# Shaping a nanobody against L-threonylcarbamoyladenylate synthase

The target is L-threonylcarbamoyladenylate synthase from Actinomycetota, or possibly one domain of this enzyme.

Target sequence: MNDAVVALRARRPVVLPTDTVYGLMAWPGRPEPVERLYRLKGRDPFKPIALLAASMDALVEALPELDVAQAERFLPGGYTLIVPNPEHRFPWITGADPGTIGVRVPVLPPVTAEIVSAIGYVCATSANAAGGPDPRRLEDVPEEIRSACGAVVDGGELPGVPSTVLDLTSGGGEARVLREGEARP

Starting nanobody: EVQLVESGGRLVRTGGSLRLSCAASGFHIPPINQGWFRQAPGKEREVVAAIRPDTQYHWHADFVKGRFTISRDNAKNTVYLQMNSLKPEDTAVYYCAALGKPRLWWDINIFYWGQGTQVTVSS

Co-folded model of the target and the binder:
């Protein structure tokens, strides 16, 4: 273990298999590793990147203000939840609205679960150029991205179906579906 | 207190060039993101270019890549959009935008917009 853990601790990006597609991930505690992800993807800096935690406990460590009772209705699971971010944590991943943040606690492939557990949480986006096809196999990840990473893990072919995105930022506890994925609320 | 003031929009001919400016005041620390959006009549507002002042990462939408260049003068807290090889479809109101760094947890209005400046590209 684990060139990916070493890379993440050294603030280098990694490519890891997830529950959906190959993910491009970085440690989100500083702006510089995150900016490297945006640069690699050619991503609009007003578009957010999700915070991906290994567990609910790790997510609460990252976001102490999280409404855990509400989040536990969906996480762990195949969801990205848009939640309030009143302390404006991780402003370099929140895009245009630092008052909200996208979070995930997915059921990860064993190798990725071990790596992310060692770090606690990462920021994660698909391992493709912005607007490009979903990377279901490692060879789908552009060479420019792979060569810039400190580690790349091959997890075989992945499902390729995105997470369901739910907006939990309305008052009253209602969830609004922003994007349908495999998981159903 | 925070103000974004655009200038430089005008009528130009196809193939012409234009430089837009956005002066930002009232920020005590540089914003997280600054950028340019545009809105043509009957269309949704779309991002044109963006810059992160602290890392100098800059980004351009594909429909303007190679023609438009965003830049920033850190001393003046001013963002520019150099627009070359203008086309009639670039006709729009151009808005400056900034995402401020949060200072306090109750800050809820940290995305700022300018009033807009009209760019018209004639055939």
């Amino acid at each position: 273990m684990n060139d990916a853990v070493v890379a993440l601790r050294a603030r280098r990006p990694v490519v890891l298999p997830t529950d959906t597609v190959y993910g491009l991930m970085a440690w989100p505690g500083r702006p510089e590793p995150v900016e490297r992800l945006y640069r690699l993807k050619g991503r609009d800096p007003f578009k957010p990147i999700a915070l991906l935690a290994a567990s609910m406990d790790a997510l609460v460590e990252a976001l102490p203000e999280l409404d855990v009772a509400q989040a536990e209705r969906f996480l762990p699971g195949g969801y990205t939840l848009i939640v309030p971010n009143p302390e404006h944590r991780f402003p370099w991943i929140t895009g245009a609205d630092p008052g909200t943040i996208g979070v995930r606690v997915p059921v990860l492939p064993p190798v990725t679960a071990e790596i992310v557990s060692a770090i606690g949480y990462v920021c994660a986006t698909s391992a493709n150029a912005a607007g490009g096809p979903d990377p279901r196999r490692l060879e789908d990840v552009p060479e420019e991205i792979r060569s810039a990473c400190g580690a790349v893990v091959d997890g075989g072919e992945l499902p390729g179906v995105p997470s369901t995105v739910l907006d939990l930022t309305s008052g009253g506890g209602e969830a609004r579906v922003l994007r349908e994925g495999e998981a159903r609320p | 207190e925070v103000q974004l003031v655009e200038s430089g929009g005008r009528l130009v001919r196809t193939g012409g060039s234009l430089r837009l400016s956005c002066a930002a005041s009232g920020f005590h620390i540089p914003p997280i993101n600054q950028g340019w959006f545009r809105q043509a009549p009957g269309k949704e507002r779309e991002v044109v270019a963006a810059i992160r002042p602290d890392t100098q990462y800059h980004w351009h939408a594909d429909f303007v890549k190679g023609r438009f260049t965003i830049s920033r003068d850190n001393a003046k807290n001013t963002v520019y959009l150099q627009m070359n090889s203008l086309k009639p479809e670039d006709t729009a109101v151009y808005y400056c935008a900034a995402l401020g760094k949060p200072r306090l947890w109750w800050d809820i209005n940290i995305f700022y917009w300018g009033q807009g400046t009209q760019v018209t590209v004639s055939s």

The site comprises a helix spanning Pro31 to Arg39, the following loop from Gly42 to Phe46, and further loop residues between Pro86 and Pro98. Numbering runs sequentially along each chain, without an antibody scheme. All structures and effects on binding here are a prediction model's presumably reasonable guesses, not measurements. At the outset, the model cannot place the nanobody reliably on the target.

## Across the binder's CDR loops

Changing lysine 101 to leucine in CDR3 is predicted to be neutral, so the starting sequence remains the best design so far. With either a charged or a hydrophobic side chain here, the binder finds no dependable position.

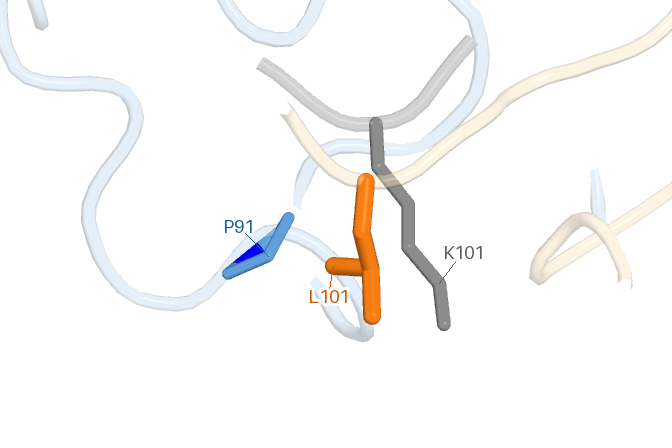
Lysine 101 to leucine, with the old side chain in gray, the new one in orange and target Pro91 in blue. Throughout, dashed lines are the polar contacts of just the one model drawn; the text goes by what most predictions agree on, which may be fewer bonds.

Tyrosine 57 to phenylalanine, in CDR2, comes out behind in the prediction. The mutation removes only a hydroxyl, but neither design docks convincingly, so no particular contact can be blamed.

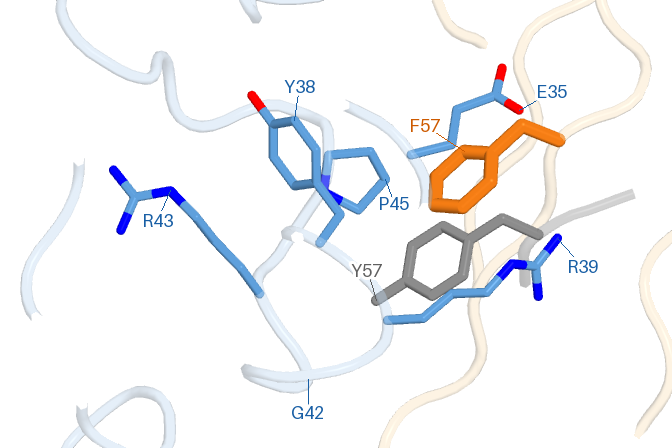
Tyrosine 57 to phenylalanine, with target residues including Tyr38, Arg43 and Pro45.

A mutant combining glycine 35 to serine in CDR1 with leucine 99 to tyrosine in CDR3 is disfavored by the calculation. Both mutations add bulk and a hydroxyl. Their effects cannot be separated, and placement remains uncertain.

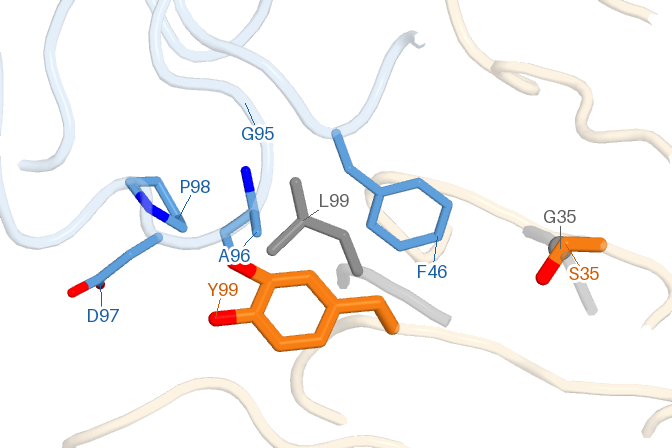
Glycine 35 to serine and leucine 99 to tyrosine, with target Phe46 and Gly95 to Pro98.

Pairing tryptophan 59 to serine in CDR2 with leucine 99 to tyrosine is predicted to be deleterious. Again there are no trustworthy contacts to read. Tyr99 is common to both double mutants, but is never tested alone.

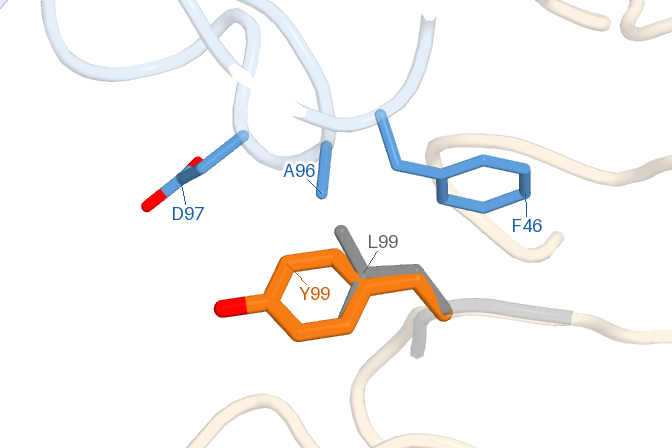
Leucine 99 to tyrosine in superimposed binders, with target Phe46, Ala96 and Asp97.

## CDR2, CDR1 and the target's helix and loop

Aspartate 54 to valine, in CDR2, comes out far ahead and becomes the best design so far. The binder now has a well-defined position, although Val54 makes no consistent contact with the target. Removing a negative charge may ease repulsion from the helix's Glu32 and Glu35, but that is an inference.

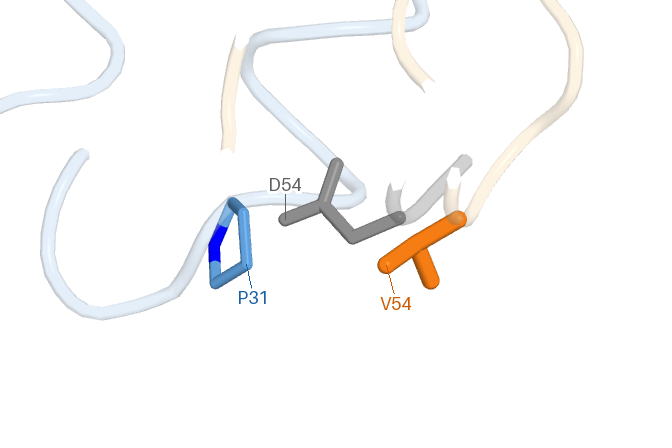
Aspartate 54 to valine, with target Pro31.

On this background, threonine 55 to arginine is predicted to be neutral and is not kept. Either residue rests against target Glu35 and hydrogen bonds to target Arg39 through its own backbone, which may explain the tolerance. Binder Arg52 stops packing against target Glu35 and Pro45, at no evident net cost.

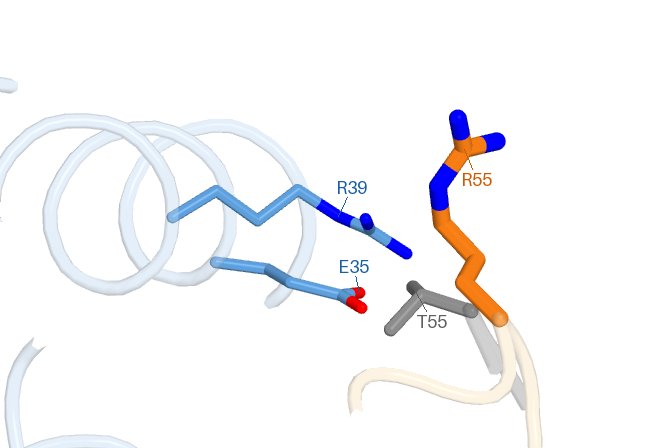
Threonine 55 to arginine, with target Glu35 and Arg39.

Asparagine 33 to glutamate, in CDR1, is disfavored. Both side chains lie against target Pro45 and Phe46, but only asparagine hydrogen bonds to the Pro45 backbone. The likely reason is that proline's carbonyl needs a hydrogen donor, which an amide supplies and a carboxylate cannot.

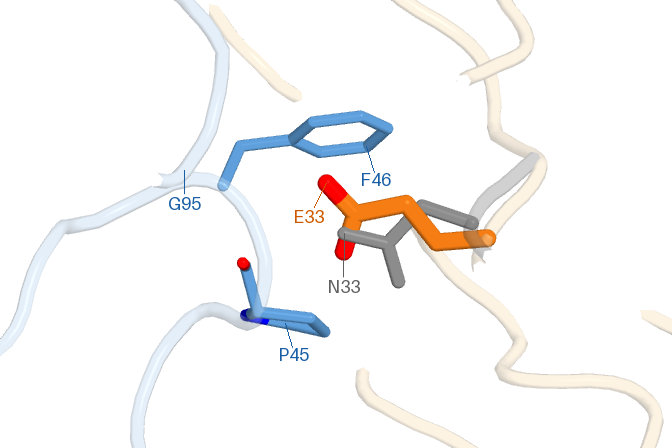
Asparagine 33 to glutamate, with target Pro45, Phe46 and Gly95.

Together, arginine 52 to methionine and threonine 55 to valine are strongly favored by the calculation, and both are carried forward. Met52 still packs against target Glu35, Tyr38 and Pro45, while giving up arginine's salt bridge to Glu35 and its hydrogen bonds to the Pro45 and Trp92 backbones. Val55 preserves threonine's contacts, and binder Tyr57 gains packing against target Gly42 and Arg43. Nonpolar side chains may seat CDR2 better, though neither mutation can claim the gain alone.

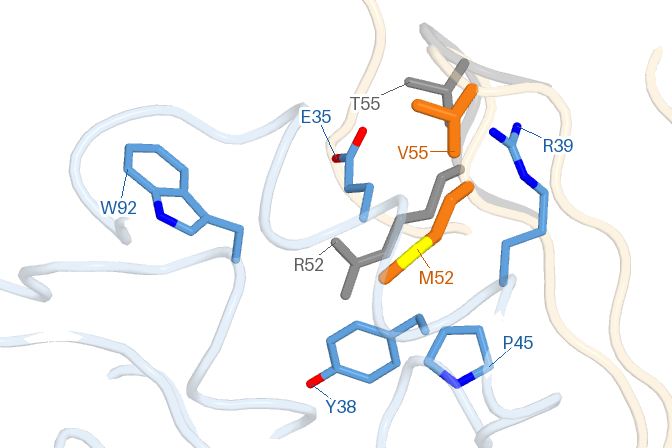
Arginine 52 to methionine and threonine 55 to valine, with target Glu35, Tyr38, Arg39, Pro45 and Trp92.

Methionine 52 to phenylalanine comes out far behind. The binder docks differently, with Phe52 meeting target Phe46 instead of Glu35, Tyr38 and Pro45. A rigid ring probably fits poorly in a space that flexible methionine and arginine can both occupy.

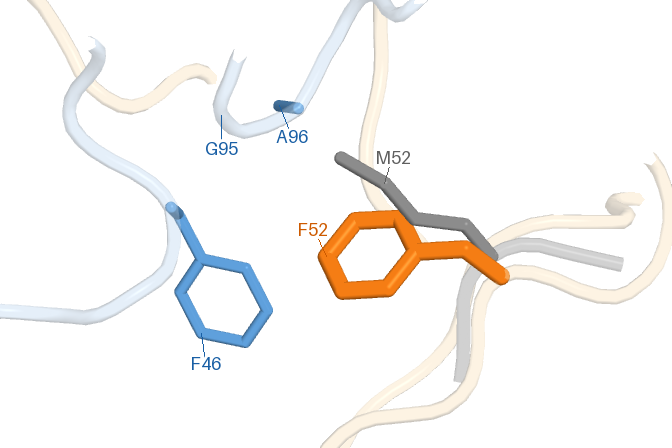
Methionine 52 to phenylalanine in superimposed binders, with target Phe46, Gly95 and Ala96.

## Along the target's loops

In CDR3, asparagine 109 to isoleucine is predicted to be strongly deleterious. Asn109 sits against target Pro91, and its backbone hydrogen bonds to target His88. Ile109 holds neither contact, the binder shifts, and its Tyr57 and Trp59 lose their packing with target Arg43. The branched side chain may prevent CDR3 from keeping its backbone in place.

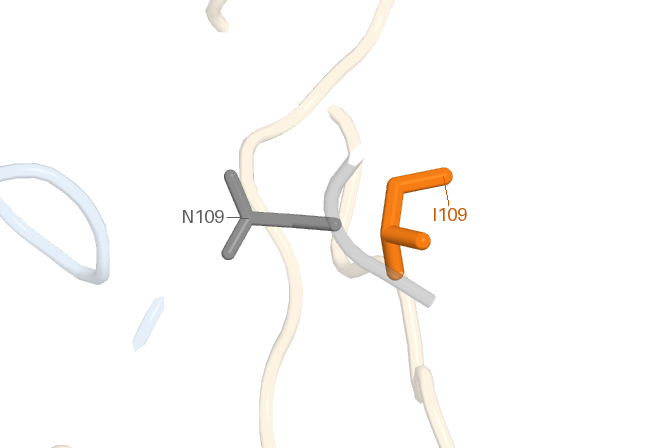
Asparagine 109 to isoleucine in superimposed binders, with no target residue near enough to draw.

The calculation strongly disfavors tryptophan 59 to arginine. Trp59 covers target Arg43, Asp44 and Pro45 and hydrogen bonds to the Gly42 backbone, whereas the mutant cannot be placed reliably at all. Arginine can also donate hydrogen bonds, but apparently cannot replace the broad indole ring.

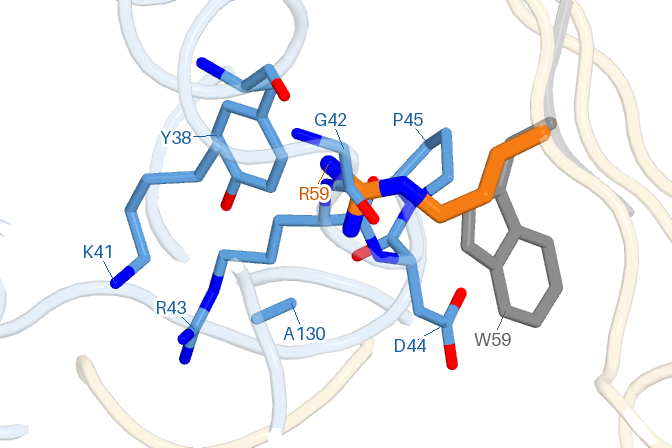
Tryptophan 59 to arginine in superimposed binders, with target residues including Gly42 to Pro45.

## The tip of CDR2

Proline 53 to serine is predicted to be beneficial and joins the best design so far. Pro53 has no lasting target contact, and Ser53 only grazes Glu35. Its neighbor Val54, however, now packs against target Pro31 and Glu35 and hydrogen bonds to Glu35 through its backbone, while binder Tyr57 loses packing with target Arg43. Removing proline's constraint plausibly lets the loop settle onto the helix.

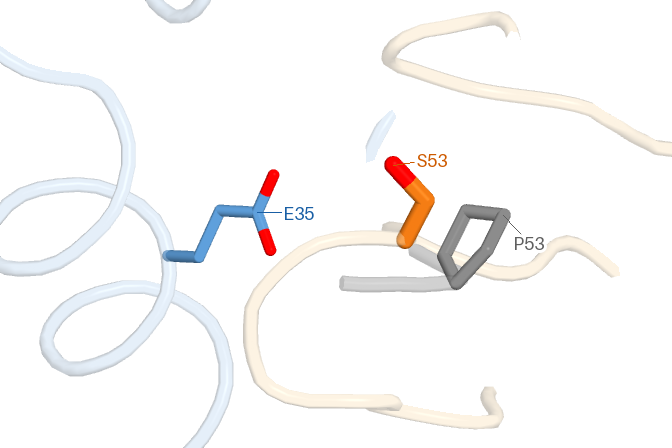
Proline 53 to serine, with target Glu35.

## The middle of CDR3

Arginine 103 to leucine comes out about level and is not adopted. Neither side chain consistently reaches the target, so the charge seems to matter little.

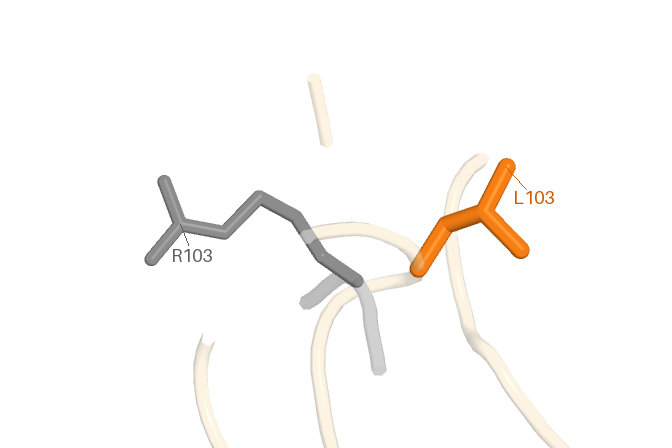
Arginine 103 to leucine, with no target residue near enough to draw.

Tryptophan 106 to serine is predicted to be neutral, and Trp106 stays. Neither residue engages the target steadily, which probably explains why so large a ring is dispensable.

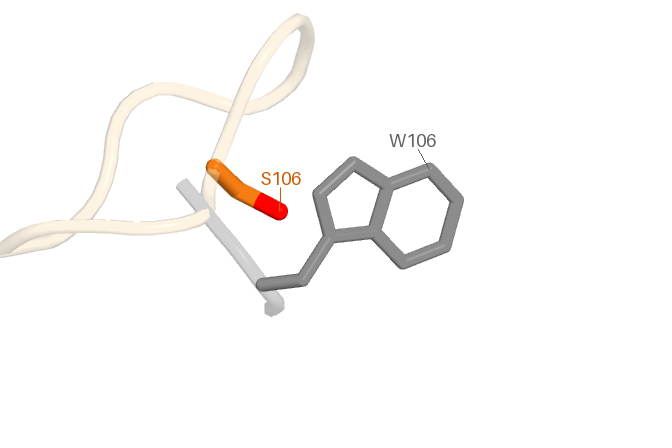
Tryptophan 106 to serine in superimposed binders, with no target residue in drawing range.

The calculation is indifferent to tryptophan 105 to proline, leaving the best design so far unchanged. There is no persistent contact before or after, and the loop appears to tolerate a more restricted backbone here.

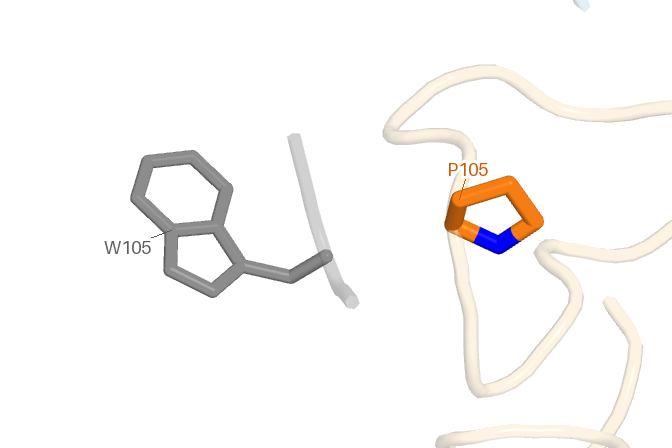
Tryptophan 105 to proline in superimposed binders, with no target residue close enough to show.

## Where the helix meets the loop

Tyrosine 57 to glutamate comes out far behind in the prediction. Tyr57 nestles among target Tyr38, Arg39, Gly42 and Pro45, and hydrogen bonds to the Tyr38 and Arg43 backbones. Glu57 retains only the packing with Arg39, which binder Val55 no longer contacts. A new contact between binder Val47 and target Asp44 does not compensate. The smaller, charged side chain probably cannot bridge helix and loop as tyrosine does.

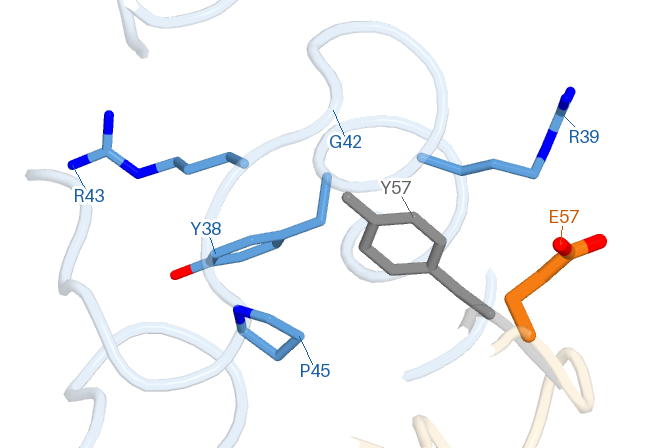
Tyrosine 57 to glutamate, with target Tyr38, Arg39, Gly42, Arg43 and Pro45.

## The whole interface

The best design overall carries arginine 52 to methionine, proline 53 to serine, aspartate 54 to valine and threonine 55 to valine. It comes out far ahead of the start, with a confidently predicted interface.

Final sequence: EVQLVESGGRLVRTGGSLRLSCAASGFHIPPINQGWFRQAPGKEREVVAAIMSVVQYHWHADFVKGRFTISRDNAKNTVYLQMNSLKPEDTAVYYCAALGKPRLWWDINIFYWGQGTQVTVSS

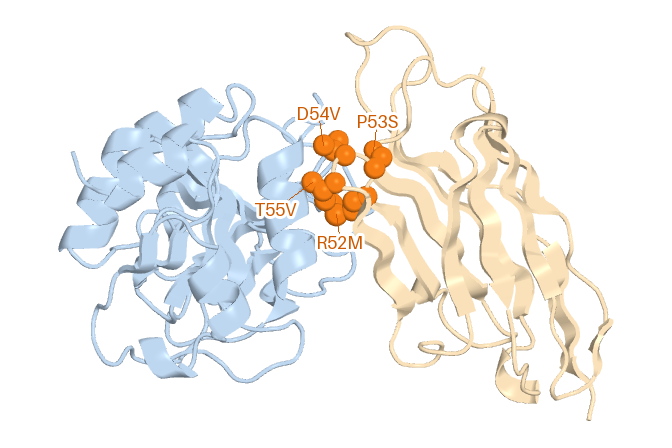
The final complex, with the target in pale blue, the binder in pale orange and mutated side chains as orange spheres.

Against this target's helix, the predictions favor an uncharged, largely nonpolar CDR2 tip: flexible methionine at 52, serine rather than proline at 53, and compact valines at 54 and 55. Along the adjoining loop they favor side chains that both pack and hydrogen bond to the target's backbone, namely aromatic Tyr57 and Trp59 and the amide of Asn33. In CDR3 they favor keeping Asn109 beside target His88 and Pro91.

Hydrophobic residues complete the modelled interface, though none of these is tested alone. Binder Phe37, Val47, Ala50 and Phe111 surround target Phe46, while binder Ile32, Leu99 and Ile108 meet the target's stretch from Glu87 to Pro98.

Binder positions 103, 105 and 106 tolerate the mutations tried but gain nothing from them. The predictions argue against acidic residues at 33, 54 and 57, phenylalanine at 52, arginine at 59 and isoleucine at 109.